The binder covered one face of a β-sheet, together with neighbouring loops and helices, on a DUF493 domain-containing protein from Campylobacterales. This surface mixed hydrophobic side chains with several lysines. Every structure and binding outcome described here was computed rather than measured.

Target sequence: MVDLNKEKLKLDYPCSWVYKIVILQDDNAKKIVKDVLGGRTHTLKASKTSKKGKFASFNIDLIVHNDEDRTYLYEILGKHSQIKMVL

Starting design, a 90-residue helical minibinder: GSSDITLEQVLEIARRIAKAFIDIKILFKEDPELAEFLEESIEDWAEDQEKRIKDPKLKKFFKKFFKFIKSGDPKEAEELIKEFAKKFKQ

Here is the predicted structure of the unmutated complex.
Amino acid sequence: MVDLNKEKLKLDYPCSWVYKIVILQDDNAKKIVKDVLGGRTHTLKASKTSKKGKFASFNIDLIVHNDEDRTYLYEILGKHSQIKMVL
Amino acid sequence: GSSDITLEQVLEIARRIAKAFIDIKILFKEDPELAEFLEESIEDWAEDQEKRIKDPKLKKFFKKFFKFIKSGDPKEAEELIKEFAKKFKQ
């Protein structure tokens, strides 16, 4: 009972999570995301392009199952050579 | 809702923001278009995460943290995160 705030603040898994990636506009976002996620269910949506049009950002929405799953996805997205940044 | 973000997730998001700002500081000299776009992307992503925070104490921390990191020195972020985490868990 003393830690009711702590218990109420924990995220209930599974839950939706949105990652944002930045790539070159000319690169194929669908192929890059498929390389990383394989057959994992997700929604991929274009977000913005840079003012000169060289870069583009995409939102990846998917269900994550626990803290380990969420953190691992950050790691593998960030390791892909064509992804300039993952958030 | 089950979509509420935990303290630990808010702190991890805060760490990601700070690391991202550290990483892009070097890029402003080398690739300013990329650096500017990454900065805008961090801001957009941070706004999206803020909307997920329901606890007013966490939301207030996140807003102040983001303002501090954007205008100040992101290397100081970890100390602020640790101090808040200690205080919040008491």

In the starting model, binder helix 2 lay across the sheet. Its F37 nestled among target V22, K48, T49, S50, F55, A56 and S57, while its L34, L38 and I42 met target F55, M85 and L87, respectively. From helix 1, Q9 and I13 rested against target W17. Each candidate carried one binder mutation and was compared with the current lead, initially this design.

The first candidate, K82Q in helix 4, left predicted affinity essentially unchanged. The lysine had no stable partner, and the glutamine only grazed target E7. Elsewhere, binder E8 gained contact with target L9, K10 and L11, while binder E33 and R52 each lost a hydrogen bond. The mutation was not kept.

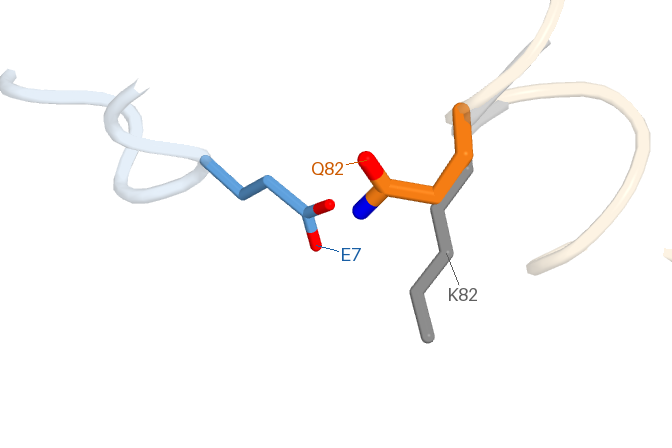
K82Q near target E7, with the old binder overlaid on the new pose; in all close-ups the old side chain is gray, the new one orange and target residues blue. Each close-up shows one of several predicted models, with close polar atoms joined by dashes; the discussion ignores those that don't recur across predictions.

With D48E in helix 2, predicted affinity increased. The aspartate had made no lasting contact, whereas the glutamate formed a salt bridge with target K20. Glutamate carries the same charge on a side chain one methylene longer, and that reach probably brought it within range of the lysine. This candidate became the current lead.

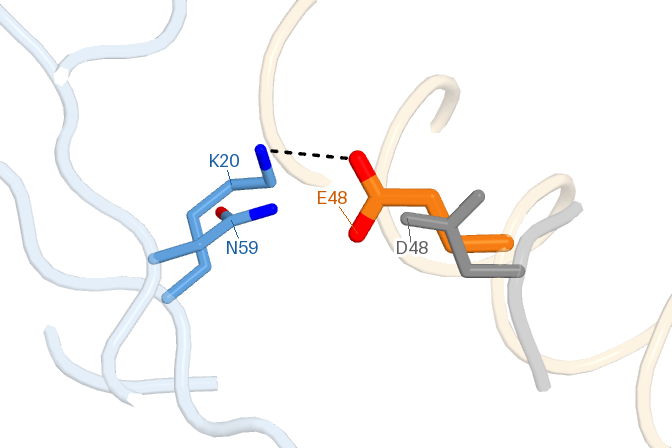
D48E with target K20 and N59.

R52E, one helical turn further along, gave a much lower predicted affinity and was discarded. The arginine's hydrogen bond to the backbone of target S16 disappeared, and the glutamate found no partner. The binder shifted, gaining a salt bridge from its D31 to target K54 but losing one from its E12 to target R70, along with packing against target W17 and M85. The same hydrogen bond had vanished harmlessly in K82Q, so the new negative charge, close to binder E48, was a likelier cause.

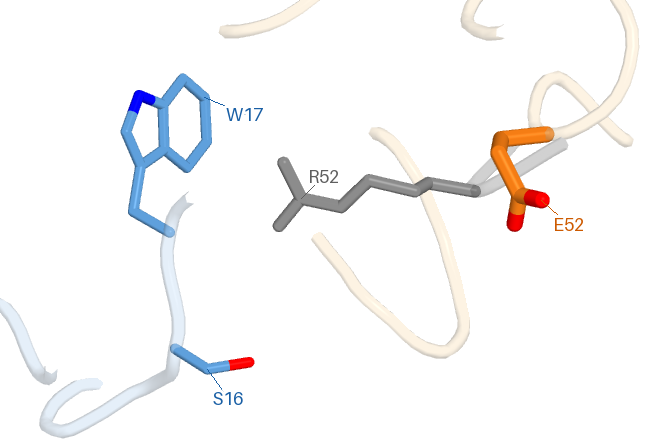
R52E with target S16 and W17.

Predicted affinity held steady after S41A, in the middle of helix 2. The serine lay just within reach of target K20, V22, S57 and L87, and the alanine brushed all but S57. The hydroxyl apparently contributed little, and the serine stayed.

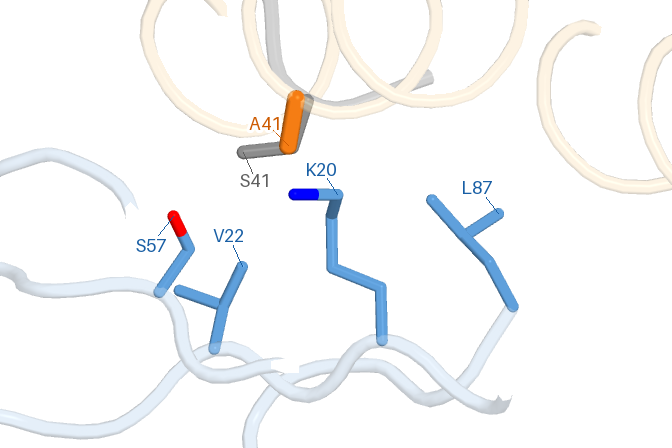
S41A with target K20, V22, S57 and L87.

K89I, at the end of helix 4, made no appreciable difference to predicted affinity. A lysine without a regular partner became an isoleucine that skimmed target K6, presumably burying too little surface to matter. The current lead stood.

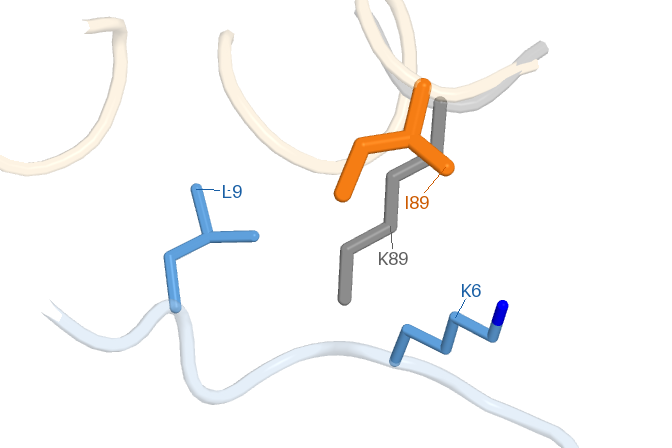
K89I with target K6 and L9, the old binder overlaid on the new pose.

For W45F in helix 2, predicted affinity was higher. The tryptophan had packed against target K20 and L87 and donated a hydrogen bond to the backbone of target V18. Phenylalanine could not make that bond but preserved both packing contacts. The smaller ring may have fitted more comfortably between the leucine and the lysine's hydrocarbon stem, although the contacts alone did not explain the gain. W45F joined D48E in the current lead.

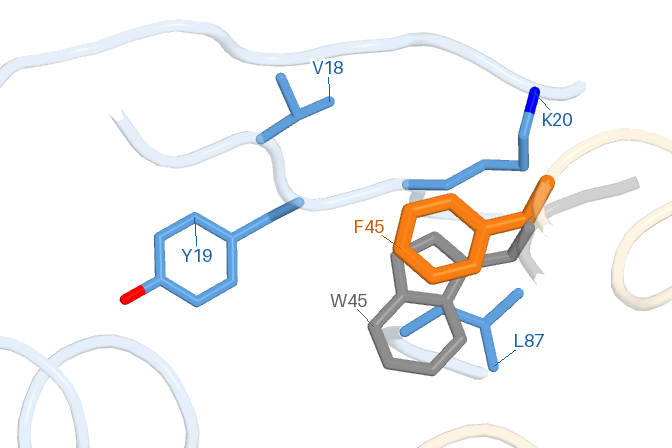
W45F with target V18, Y19, K20 and L87.

R16L in helix 1 produced about the same predicted affinity. The arginine had lightly touched target Y74 and L87. The leucine settled against Y74, and binder K82 gained contact with target N5. Leucine suits an aromatic neighbour, but the exchange brought no net advantage and was not retained.

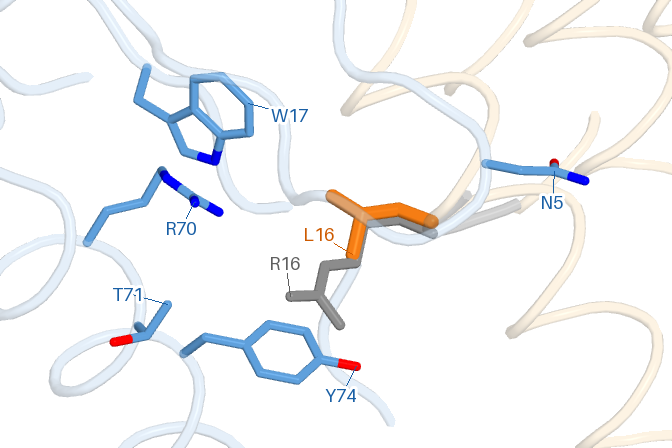
R16L with target N5, W17, R70, T71 and Y74.

At the adjacent position, R15I also left predicted affinity level. Where the arginine had brushed target L4 and L9, the isoleucine packed against target M1, V2 and L4. Binder E12 and K19 made new contacts nearby as well. Chain ends are often mobile, which may be why covering more of the target's N-terminus earned nothing. The arginine remained.

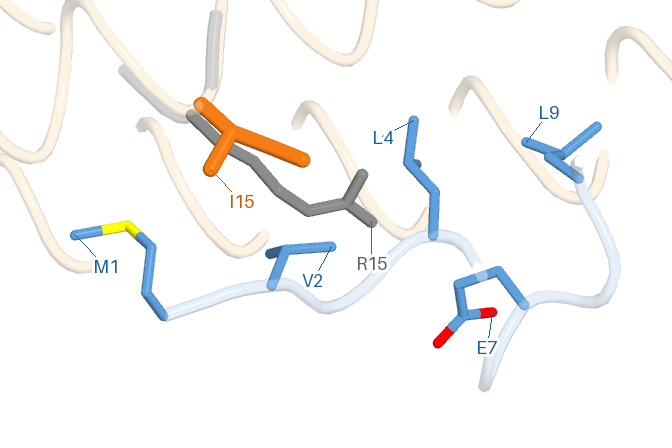
R15I with target M1, V2, L4, E7 and L9.

When K82R was tried, predicted affinity scarcely moved. Neither basic side chain engaged the target consistently. Together with K82Q, this suggested a tolerant position, and the current lead kept its lysine.

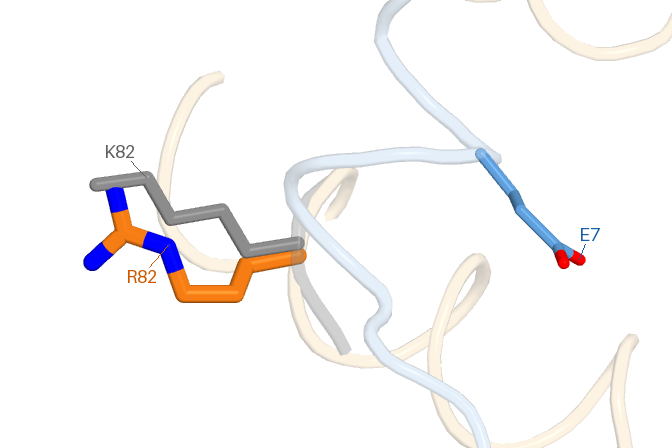
K82R with target E7.

S41K sharply decreased predicted affinity. The serine's light contacts gave way to a lysine pressed against target S57, and binder F37 lost its packing with target K48, T49 and S50. A long side chain here probably crowded the neighbouring phenylalanine, and a positive charge near target K20 may have added to the cost. The candidate was dropped.

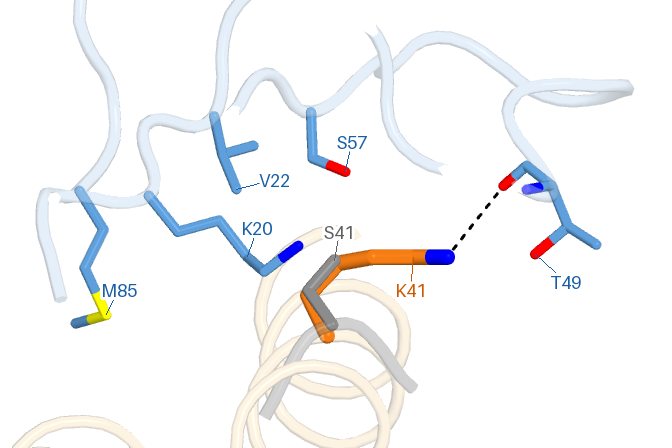
S41K with target K20, V22, T49, S57 and M85.

The charge reversal E78K in helix 4 had little effect on predicted affinity. The glutamate had been unpaired, while the lysine lay against target E7 and formed a salt bridge with it. Ion pairs at an interface's rim compete with water, which could explain why this one did not help. It was not carried forward.

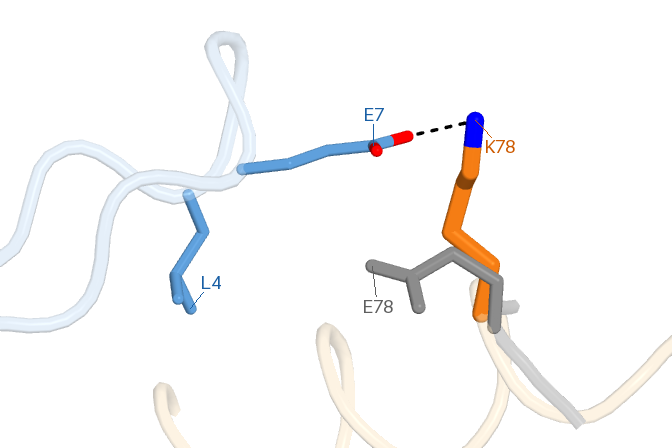
E78K with target L4 and E7.

After R52S, predicted affinity was comparable to that of the current lead, which stayed in place. By now the arginine only skirted target S16 and V18, and the serine had no persistent contact. Tolerance of a small neutral residue supported the idea that R52E had suffered from its negative charge, though the two mutations were made in different backgrounds.

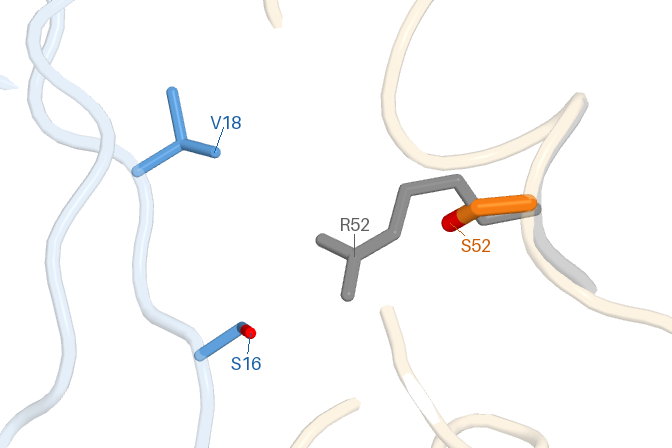
R52S with target S16 and V18.

A85Y in helix 4 increased predicted affinity. The alanine had made no steady contact, but the tyrosine packed against target L9, in a loop near the N-terminus. Its broad ring probably shielded the leucine from water and gave helix 4 a hydrophobic foothold. The current lead now carried D48E, W45F and A85Y.

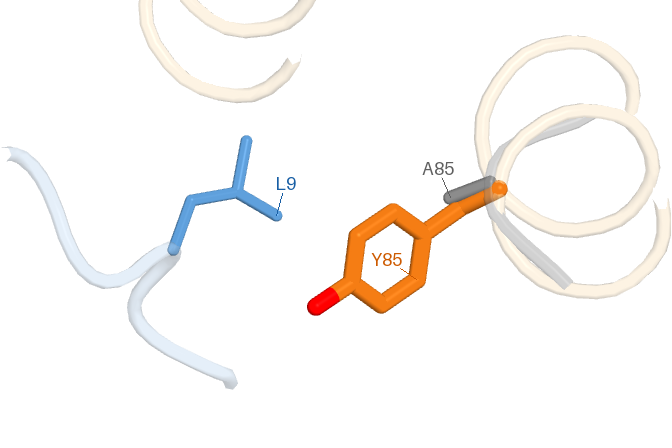
A85Y with target L9.

Predicted affinity was indifferent to S3P, in the binder's N-terminal loop. Proline restricts the backbone, but neither it nor the serine held any contact with the target. The mutation was set aside.

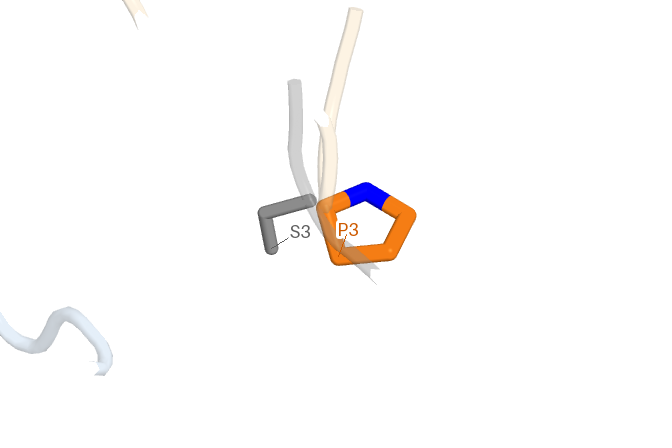
S3P, with no target residue close enough to be drawn.

E36F in helix 2 yielded a similar predicted affinity and was not adopted. Although next in sequence to binder F37, the new ring found no stable partner, just as the glutamate had found none. Binder E12 also lost its packing against target W17, at no evident cost.

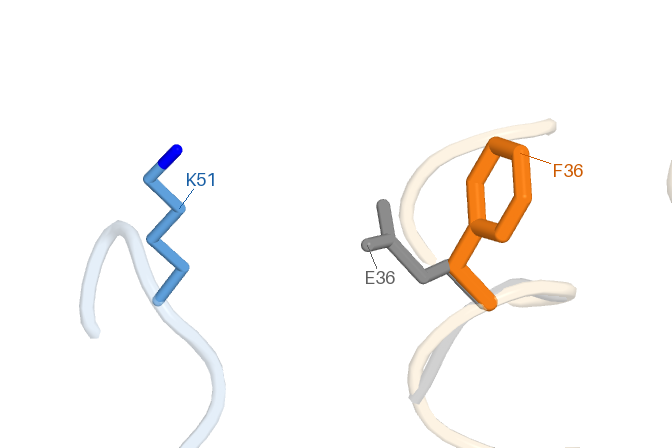
E36F with target K51.

With S2L, predicted affinity stayed where it was. Neither serine nor leucine at this position in the binder's N-terminal loop engaged the target reliably, so the added hydrophobic surface presumably went unused. The current lead was unaltered.

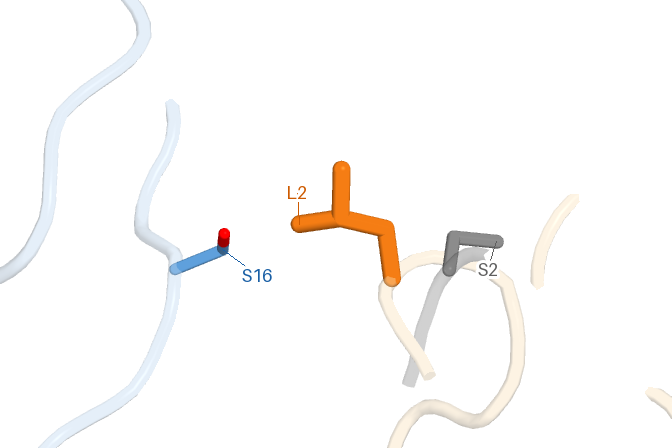
S2L with target S16.

E33R in helix 2 caused no clear change in predicted affinity. The glutamate had rested on target K54 and F55, whereas the arginine stood near the like charge of target K52. Water and flexible side chains may have softened the repulsion at this edge. The glutamate was retained.

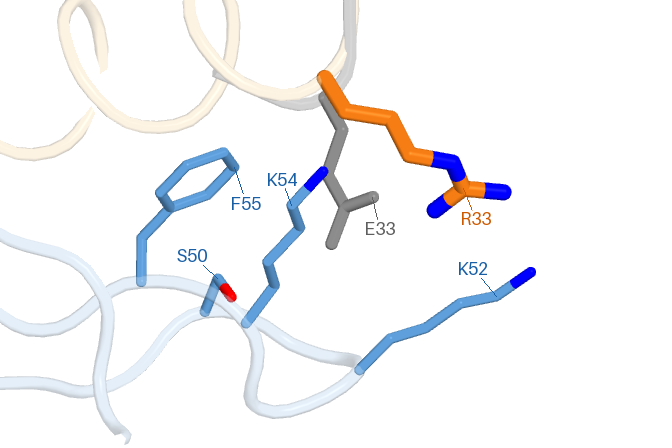
E33R with target S50, K52, K54 and F55.

Predicted affinity was far lower with S41W. Replacing the lightly touching serine, the tryptophan packed against target K20, I21, V22, S57, M85, V86 and L87. However, binder D44 lost its packing on target K48, binder E48 its hydrogen bond to target N59, and binder Y85 its contact with target L9. The indole probably acted as a wedge, consistent with a tight space that accepted alanine but not lysine. The mutation was rejected.

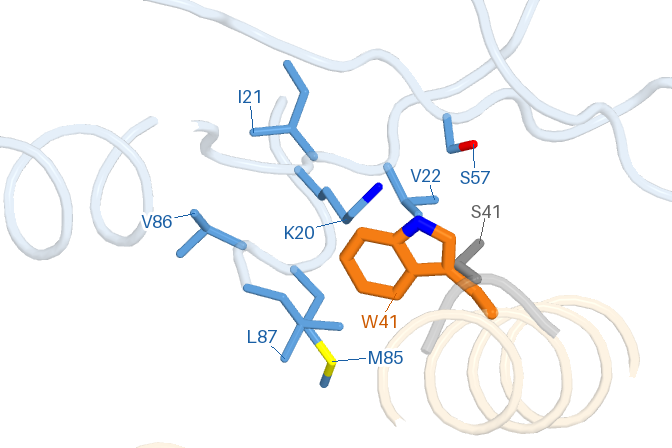
S41W with target K20, I21, V22, S57, M85, V86 and L87.

The best design overall combined D48E, W45F and A85Y. Its predicted affinity was much higher than that of the starting design, and its interface was modelled with confidence.

Final design: GSSDITLEQVLEIARRIAKAFIDIKILFKEDPELAEFLEESIEDFAEEQEKRIKDPKLKKFFKKFFKFIKSGDPKEAEELIKEFYKKFKQ

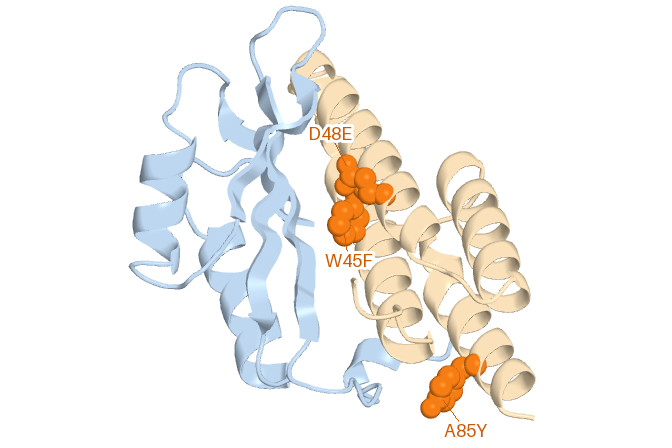
The final complex, with the target pale blue, the binder pale orange and the side chains that differ from the start as orange spheres.

The predictions favored a binder with a hydrophobic helix 2 laid closely across the sheet. Binder F37, L34, L38 and I42 covered the patch around target V22, F55, M85 and L87, although their roles were inferred from contacts and never tested by mutation. Against target K20 and L87, phenylalanine was preferred to tryptophan at binder position 45. Acidic side chains complemented the sheet's lysines, with binder D44 pairing with target K48 and the longer E48 reaching target K20. On the flank, binder Q9 and I13 covered target W17, binder E12 paired with target R70, and a tyrosine at binder position 85 reached target L9.

The models also favored keeping binder position 41 small, as serine or alanine, and avoiding glutamate at position 52. Hydrophobic residues that found no partner and an extra salt bridge at the rim offered no predicted gain. New contacts were a poor bargain when they displaced those already holding the interface together.